Mutations in a minibinder against a DOMON-like domain

The target was a DOMON-like domain-containing protein from a Deltaproteobacteria bacterium.

Target sequence: MITMTPSTPCTAVLTRHPGTYSQAVQGIEARVRWTEDGALALAYTLDGDLTRLQIPPPRPPRRADRLWQHTCFEAFIAVKGNSEYYEFNFAPSGEWAAYAFRRYRDGAPLVDEELAPRISVRNAENRLELNAIIRFDRLPALQPAAPLRLALSAVIEEDGGMLSYWALTHPPGTPDFHHPDAFALEIKTRDVVAVNNPT

Starting binder sequence: MLRADVWEYDPEDDEDEDWYDMGYIEIDDDGSYTLHESEDYEPNEGEYVLYKARYEDEDGKKWDEYMTIEDDEDFEEFVDNFK

This is the structural model for those sequences.
Amino acid sequence: MITMTPSTPCTAVLTRHPGTYSQAVQGIEARVRWTEDGALALAYTLDGDLTRLQIPPPRPPRRADRLWQHTCFEAFIAVKGNSEYYEFNFAPSGEWAAYAFRRYRDGAPLVDEELAPRISVRNAENRLELNAIIRFDRLPALQPAAPLRLALSAVIEEDGGMLSYWALTHPPGTPDFHHPDAFALEIKTRDVVAVNNPT
Amino acid sequence: MLRADVWEYDPEDDEDEDWYDMGYIEIDDDGSYTLHESEDYEPNEGEYVLYKARYEDEDGKKWDEYMTIEDDEDFEEFVDNFK
């Protein structure tokens, strides 16, 4: 279990699912922190040969479904102990999707454009970075100030259409980012449970 | 001092170019910035503007960065990302 406190950003490595292959990706890291105004900031860093990857080009932002059919970064967010969770998908194009689940894979798309995460993307010769900021004000299942559990993942498309699946942890079997054991990052609440602050 | 070349996405541009030259941004050591608009730049009046910046960091690594801007606060965040 990986734990983030309000005052300390967390960096975690995404592990490639052993049933999938990649020659082009050397590694993927994710970093998570609270912003000053209480939003969740996510940063994904991919190191690899970007010329061998299929990276959707920048586009005007819009909600789009099935972004996981191509290169995309994902975050799953739940209150610790709850079966409800949200899924966000962030494409390097700036397109995004959001979904609300009552329990494991039992959910539906959220089409509210006010949910749009703030996405920025930058790339250099052998590195792709995607940053996303998620506000919680329209996510009612997350409104109580309580510890959160996160699953962080990525789908990476290479030349030829081959996909590799990357996550904090992979439960046994085929890739399954929704699996409860994949929620391997705990985030303590910002104002009440800071590890080193008395109340 | 950091310098970033900047472009704005033009969805109504012809099929040859989707980006038009906005000019460049200079960032001083104190964090303030100045936008030097290109002669031909005409700001987009839509609610969303997709920007691209190209800059070189202190190690000589060259970056392309993209962000969607809705207001002045977003634009300041975009510039802050260069740092």

All structures and effects described here came from a computer model, and although plausible, they have not been verified by experiment.

Step 1 put lysine in place of the binder's Leu50 and proline in place of Glu77, and the predicted effect was strongly negative. Leu50, in strand 4, had rested against the target's Pro58 and Arg59, while Glu77, in helix 1, had formed a salt bridge with the target's Arg118. The variant could not be placed reliably on the target. A positive charge beside an arginine or a proline disturbing the helix could have been responsible.

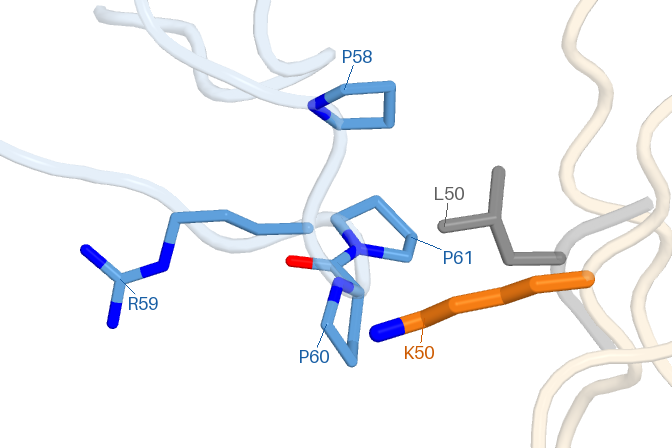
Lysine in place of Leu50 near the target's Pro58 to Pro61, with the variant laid onto the earlier pose; the old side chain is gray, the new one orange and the target's residues blue. In every panel, a dashed line is a polar contact in that particular model; some don't hold up in repeat predictions, and the text doesn't count them.

In step 2, alanine in place of Glu65 and leucine in place of Asn81 were predicted to boost binding. Ala65, in strand 5, still lay against the target's Arg122, and Leu81 settled onto the target's Ser120, which the asparagine had only grazed. The binder's Tyr66 also gained a hydrogen bond to the backbone of the target's Pro92. Nonpolar side chains may have covered this strand better, and the variant became the parent.

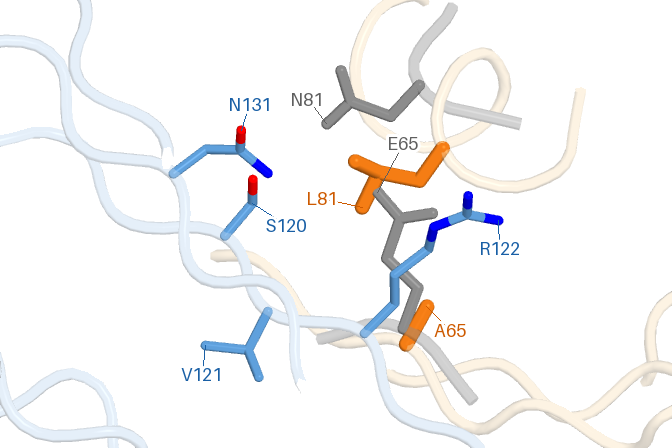
Alanine in place of Glu65 and leucine in place of Asn81, with the target's Ser120, Val121, Arg122 and Asn131.

Step 3 tried histidine in place of Tyr48 and leucine in place of Ala65, for a predicted loss. The histidine gave up the tyrosine's contact with the target's Pro61. Leu65 touched the target's Arg122 as alanine had, but the binder's Leu81 left the target's Ser120, perhaps crowded by the larger side chain. The parent was kept.

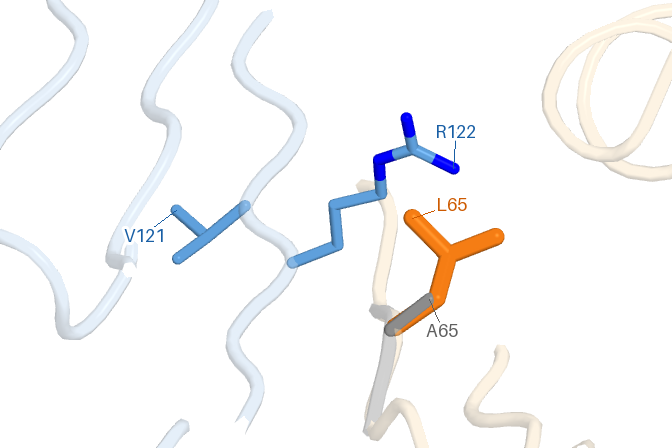
Leucine in place of Ala65, beside the target's Val121 and Arg122.

With tyrosine in place of Leu50 and asparagine in place of Leu81, step 4 reduced predicted binding. Tyr50 met the target's Pro58 and Pro61 and hydrogen-bonded to the backbone of Arg59 and Ser93, while Asn81 traded packing for a hydrogen bond to the target's Ser120. Such bonds must repay the cost of displacing water, and these may not have. Neither mutation was retained.

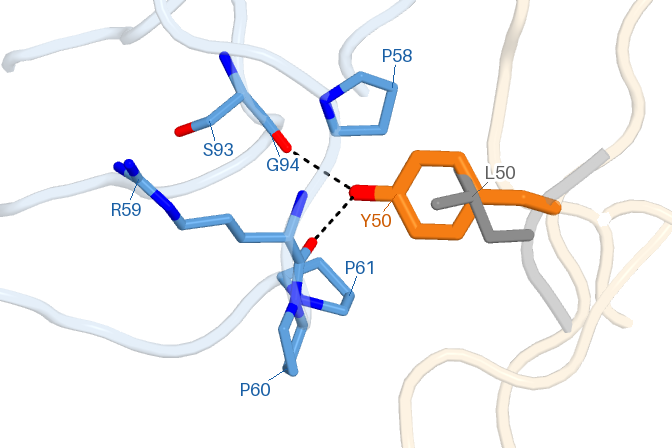
Tyrosine in place of Leu50, with the target's Pro58 to Pro61, Ser93 and Gly94.

Phenylalanine in place of Leu50 and lysine in place of Tyr66, in step 5, were predicted to be harmful and were dropped. Phe50 extended the leucine's contacts to the target's Pro60, which the binder's Tyr9 left. Lys66 kept the backbone pairing with the target's Val121 but lost the tyrosine's packing on Pro92, Ser93 and Val121 and its bond to Pro92, a plausible source of the cost.

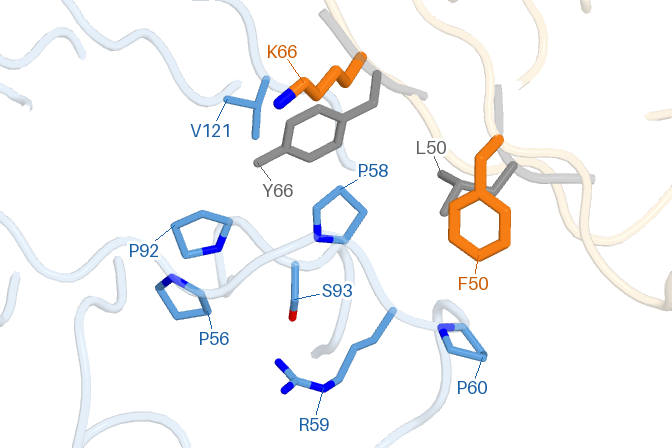
Lysine in place of Tyr66 and phenylalanine in place of Leu50, with the target's Pro58, Arg59, Pro60, Pro92 and Val121.

Step 6 introduced arginine in place of Tyr66 and aspartate in place of Glu77, leaving predicted binding essentially unchanged. Unlike lysine, the arginine still packed against the target's Val121 and bonded to the Pro92 backbone, suggesting that its flat, hydrogen-bonding tip could stand in for tyrosine. Asp77 preserved the salt bridge to the target's Arg118. The parent stayed.

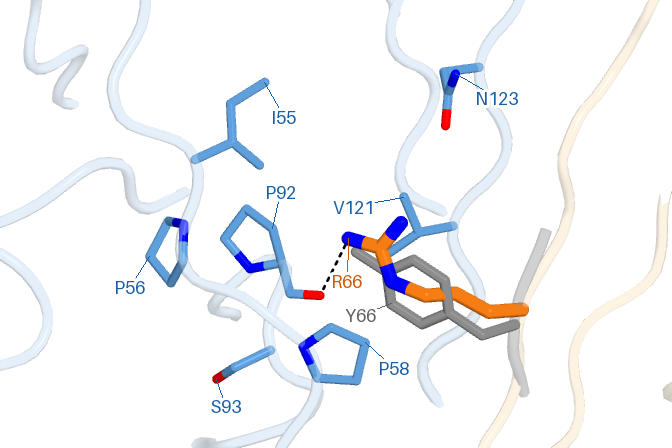
Arginine in place of Tyr66, with the target's Pro58, Pro92, Ser93 and Val121.

Step 7, serine in place of Thr68 and glutamate in place of Asp72, brought a predicted gain. Ser68 kept the threonine's contact with the target's Pro61 and added hydrogen bonding to the backbone of Ile119, extending the pairing between the two proteins' strands. Position 72 made no lasting contact with either residue, so serine was the likelier contributor. Both were carried forward.

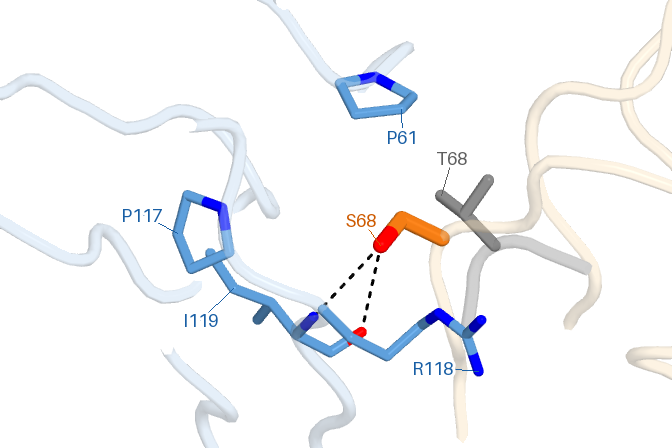
Serine in place of Thr68, with the target's Pro61, Pro117, Arg118 and Ile119.

For step 8, lysine in place of Met67 and tyrosine in place of Leu81, the predicted effect was negative. Lys67 still touched the target's Ser120 but sat near the like-charged Arg118. Tyr81 gained hydrogen bonds to the target's Ser120 and Asn131, yet the binder's Tyr66 let go of Pro92 and its Ser68 lost backbone pairing with Ile119. The bulky ring may have shifted the interface, and the pair was discarded.

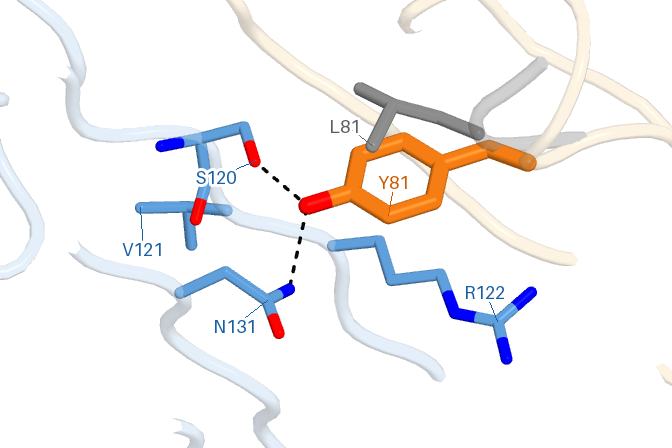
Tyrosine in place of Leu81, with the target's Ser120, Val121, Arg122 and Asn131.

Step 9 combined histidine in place of Leu50, leucine in place of Ala65, valine in place of Tyr66 and leucine in place of Ser68, with a large predicted loss. His50 lost the target's Arg59, Val66 retained only backbone pairing with Val121, and Leu68 no longer bonded to Ile119. Leu65 stayed on the target's Arg122 while the binder's Leu81 again left Ser120. The damage could not be assigned to one mutation, and none was kept.

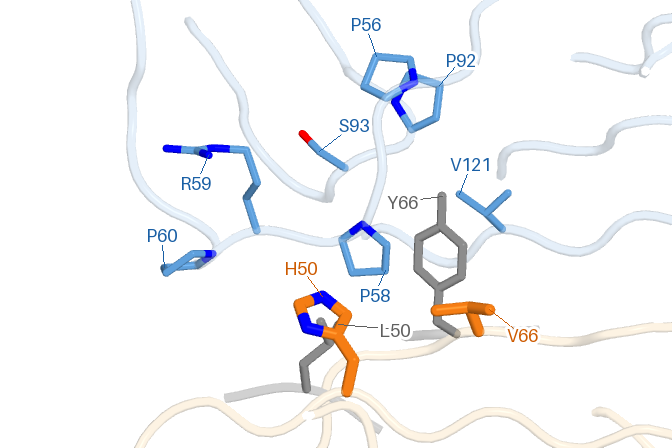
Valine in place of Tyr66 and histidine in place of Leu50, with the target's Pro58, Arg59, Pro92 and Val121.

In step 10, proline in place of Tyr55 and asparagine in place of Asp64 were predicted to diminish binding sharply. Asn64 kept its backbone pairing with the target's Asn123 and added a hydrogen bond there. However, Tyr55's bond to the target's Arg122 vanished, and the binder's Lys61 and Trp63 lost packing nearby. Proline lacks a backbone amide hydrogen and may have distorted strand 4. The parent stood.

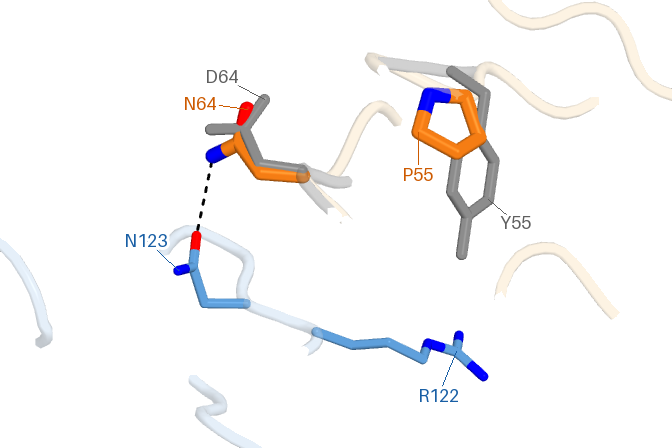
Asparagine in place of Asp64 and proline in place of Tyr55, with the target's Arg122 and Asn123.

Step 11 used threonine in place of Ser68 and glutamine in place of Leu81, and predicted binding was greatly reduced. Thr68 kept backbone pairing with the target's Ile119 but lost serine's additional bond to it. Gln81 hydrogen-bonded to the target's Ser120, giving up the leucine's packing there and its backbone bond to Arg122. This partly undid earlier gains and was not adopted.

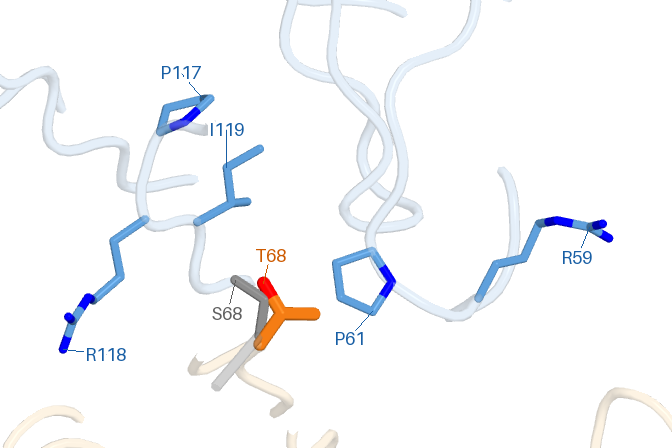
Threonine in place of Ser68, with the target's Arg59, Pro61, Arg118 and Ile119.

Step 12 paired lysine in place of Met67 with isoleucine in place of Glu77, and the predicted effect was positive. Lys67 kept contact with the target's Ser120 and now also packed on Ile119 and bonded to its backbone. Ile77 exchanged a salt bridge with the target's Arg118 for packing, while the binder's Asp71 took up a bridge to that arginine. Although the binder's Tyr66 lost some contacts, this became the parent. The contrast with step 8 suggested that lysine's value depended on its neighbors.

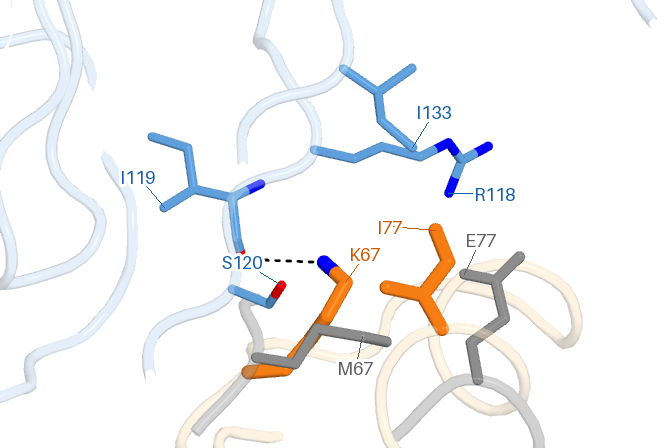
Lysine in place of Met67 and isoleucine in place of Glu77, with the target's Arg118, Ile119, Ser120 and Ile133.

Leucine in place of Ala65 and methionine in place of Lys67, in step 13, were predicted to diminish binding. Leu65 made fuller contact with the target's Arg122, and Met67 lay against Arg118 and Ser120. Methionine could not supply the lysine's bond to the target's Ile119, however, and the binder's Asp71 lost its salt bridge. Those polar contacts probably mattered more, and the parent was retained.

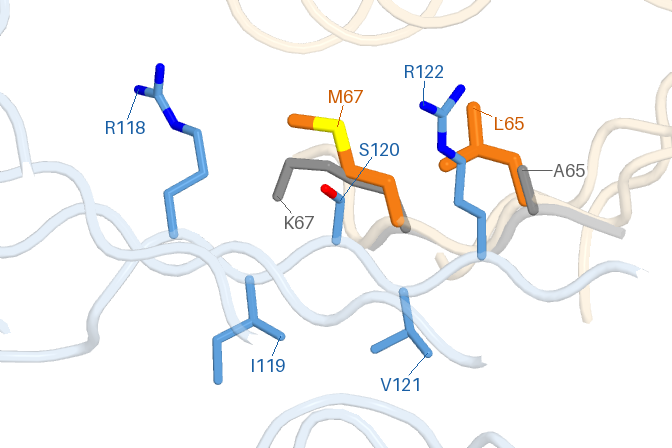
Methionine in place of Lys67 and leucine in place of Ala65, along the target's Arg118 to Arg122.

Step 14 brought asparagine in place of Glu15, isoleucine in place of Asp16, phenylalanine in place of Leu50 and lysine in place of Glu73, and predicted binding was improved. Loop positions 15 and 16 had no stable target contact before or after. Phe50 lay on the target's Pro60 and Pro61 instead of Pro58 and Arg59, a natural pairing of aromatic and proline rings. Lys73 turned repulsion from the target's Asp37 into a salt bridge, though it swapped a bridge to Arg118 for a like-charge approach. The binder's Tyr66 also regained its bond to Pro92. No mutation could be credited alone, and all passed into the new parent.

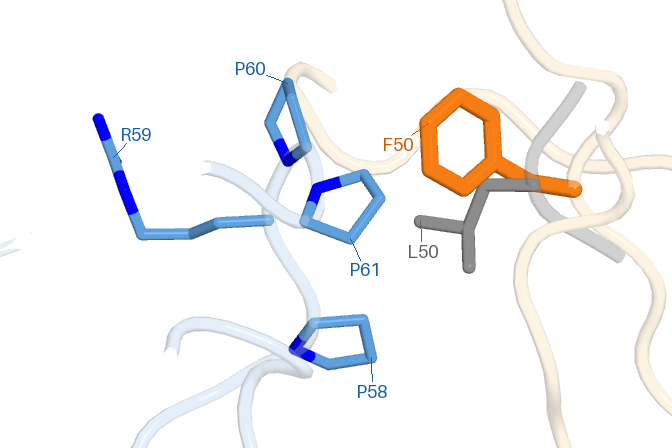
Phenylalanine in place of Leu50, with the target's Pro58 to Pro61.

Step 15 tested tryptophan in place of Glu12, valine in place of Tyr48, asparagine in place of Tyr66 and glutamine in place of Lys73, which together were predicted to be very harmful. Trp12 gained packing on the target's Pro60 and Val48 kept Pro61. The short Asn66, like valine earlier, held only the backbone pairing with the target's Val121, and Gln73 hydrogen-bonded to Arg118 but lost the bridge to Asp37. These losses probably dominated, and the set was discarded.

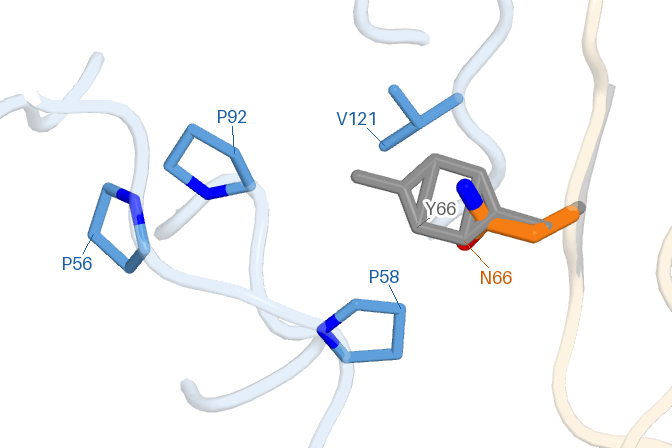
Asparagine in place of Tyr66, with the target's Pro56, Pro58, Pro92 and Val121.

Tyrosine in place of Pro11 and lysine in place of Asp71 gave a large predicted loss in step 16. Pro11 had touched the target's Arg59, whereas Tyr11 reached Pro60 and Arg62, and the binder's Phe50 lost both its proline contacts. Reversing the charge at position 71 removed the salt bridge to the target's Arg118. Either disruption could have been costly, so the parent remained.

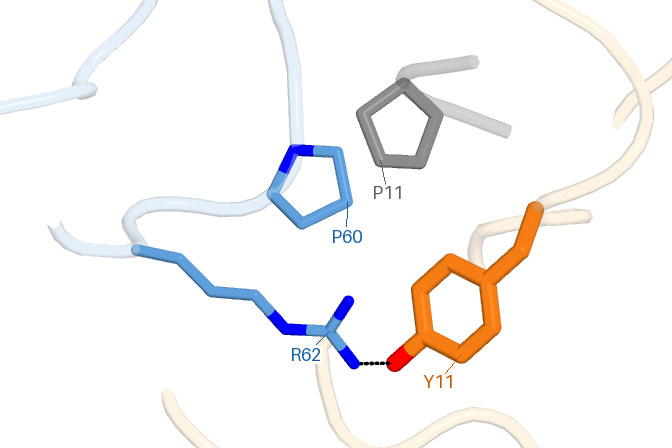
Tyrosine in place of Pro11 near the target's Pro60 and Arg62, with the old binder laid onto the new pose.

In step 17, with tyrosine in place of Ala65 and glutamate in place of Asp71, the predicted effect was strongly negative. Tyr65 touched the target's Ser120 as well as Arg122, but the binder's Lys67 lost its bond to Ile119. Glu71 failed to hold the target's Arg118 despite keeping the charge, suggesting that geometry mattered too. Neither was kept.

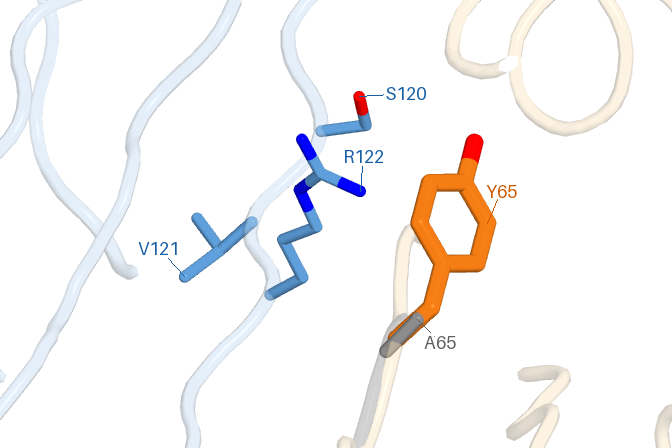
Tyrosine in place of Ala65, with the target's Ser120, Val121 and Arg122.

The best design was the parent from step 14, which carried the mutations of steps 2, 7, 12 and 14. Its predicted binding was far better than at the start, and its interface was modelled with confidence.

Final binder sequence: MLRADVWEYDPEDDNIEDWYDMGYIEIDDDGSYTLHESEDYEPNEGEYVFYKARYEDEDGKKWDAYKSIEDEKDFEIFVDLFK

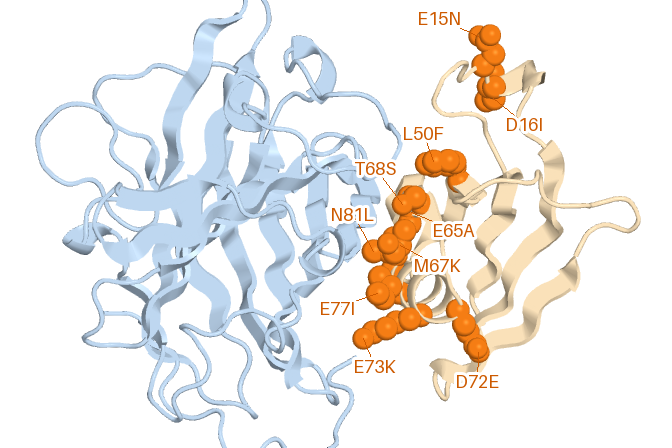
The final complex, with the target pale blue, the binder pale orange and side chains that differ from the start as orange spheres.

The predictions favored a binder that paired strand 5 with the target's Ile119 to Asn123 through the backbones of Asp64 and Tyr66, with Trp63 and Tyr55 engaging the target around Arg122. Along that strand they favored a small alanine at 65, a long hydrogen-bonding side chain at 66 (tyrosine, with arginine tolerated), serine at 68, and lysine at 67 when accompanied by Ile77. The target's Pro58 to Pro61 loop suited aromatic rings at binder positions 9, 48 and 50, although Phe50 was favored in only one of its two settings. Aspartates at 71 and 74 met the target's Arg118, Lys73 met its Asp37, and nonpolar Ile77 and Leu81 covered its Ile133 and Ser120.

Since mutations always came in groups, the warnings were likewise inferences. The predictions disfavored variants with bulk at binder position 65, short side chains at 66, polar ones at 50 or 81, replacements for Asp71, or proline in strand 4 or helix 1. New contacts were seldom predicted to help when established ones were lost along the way.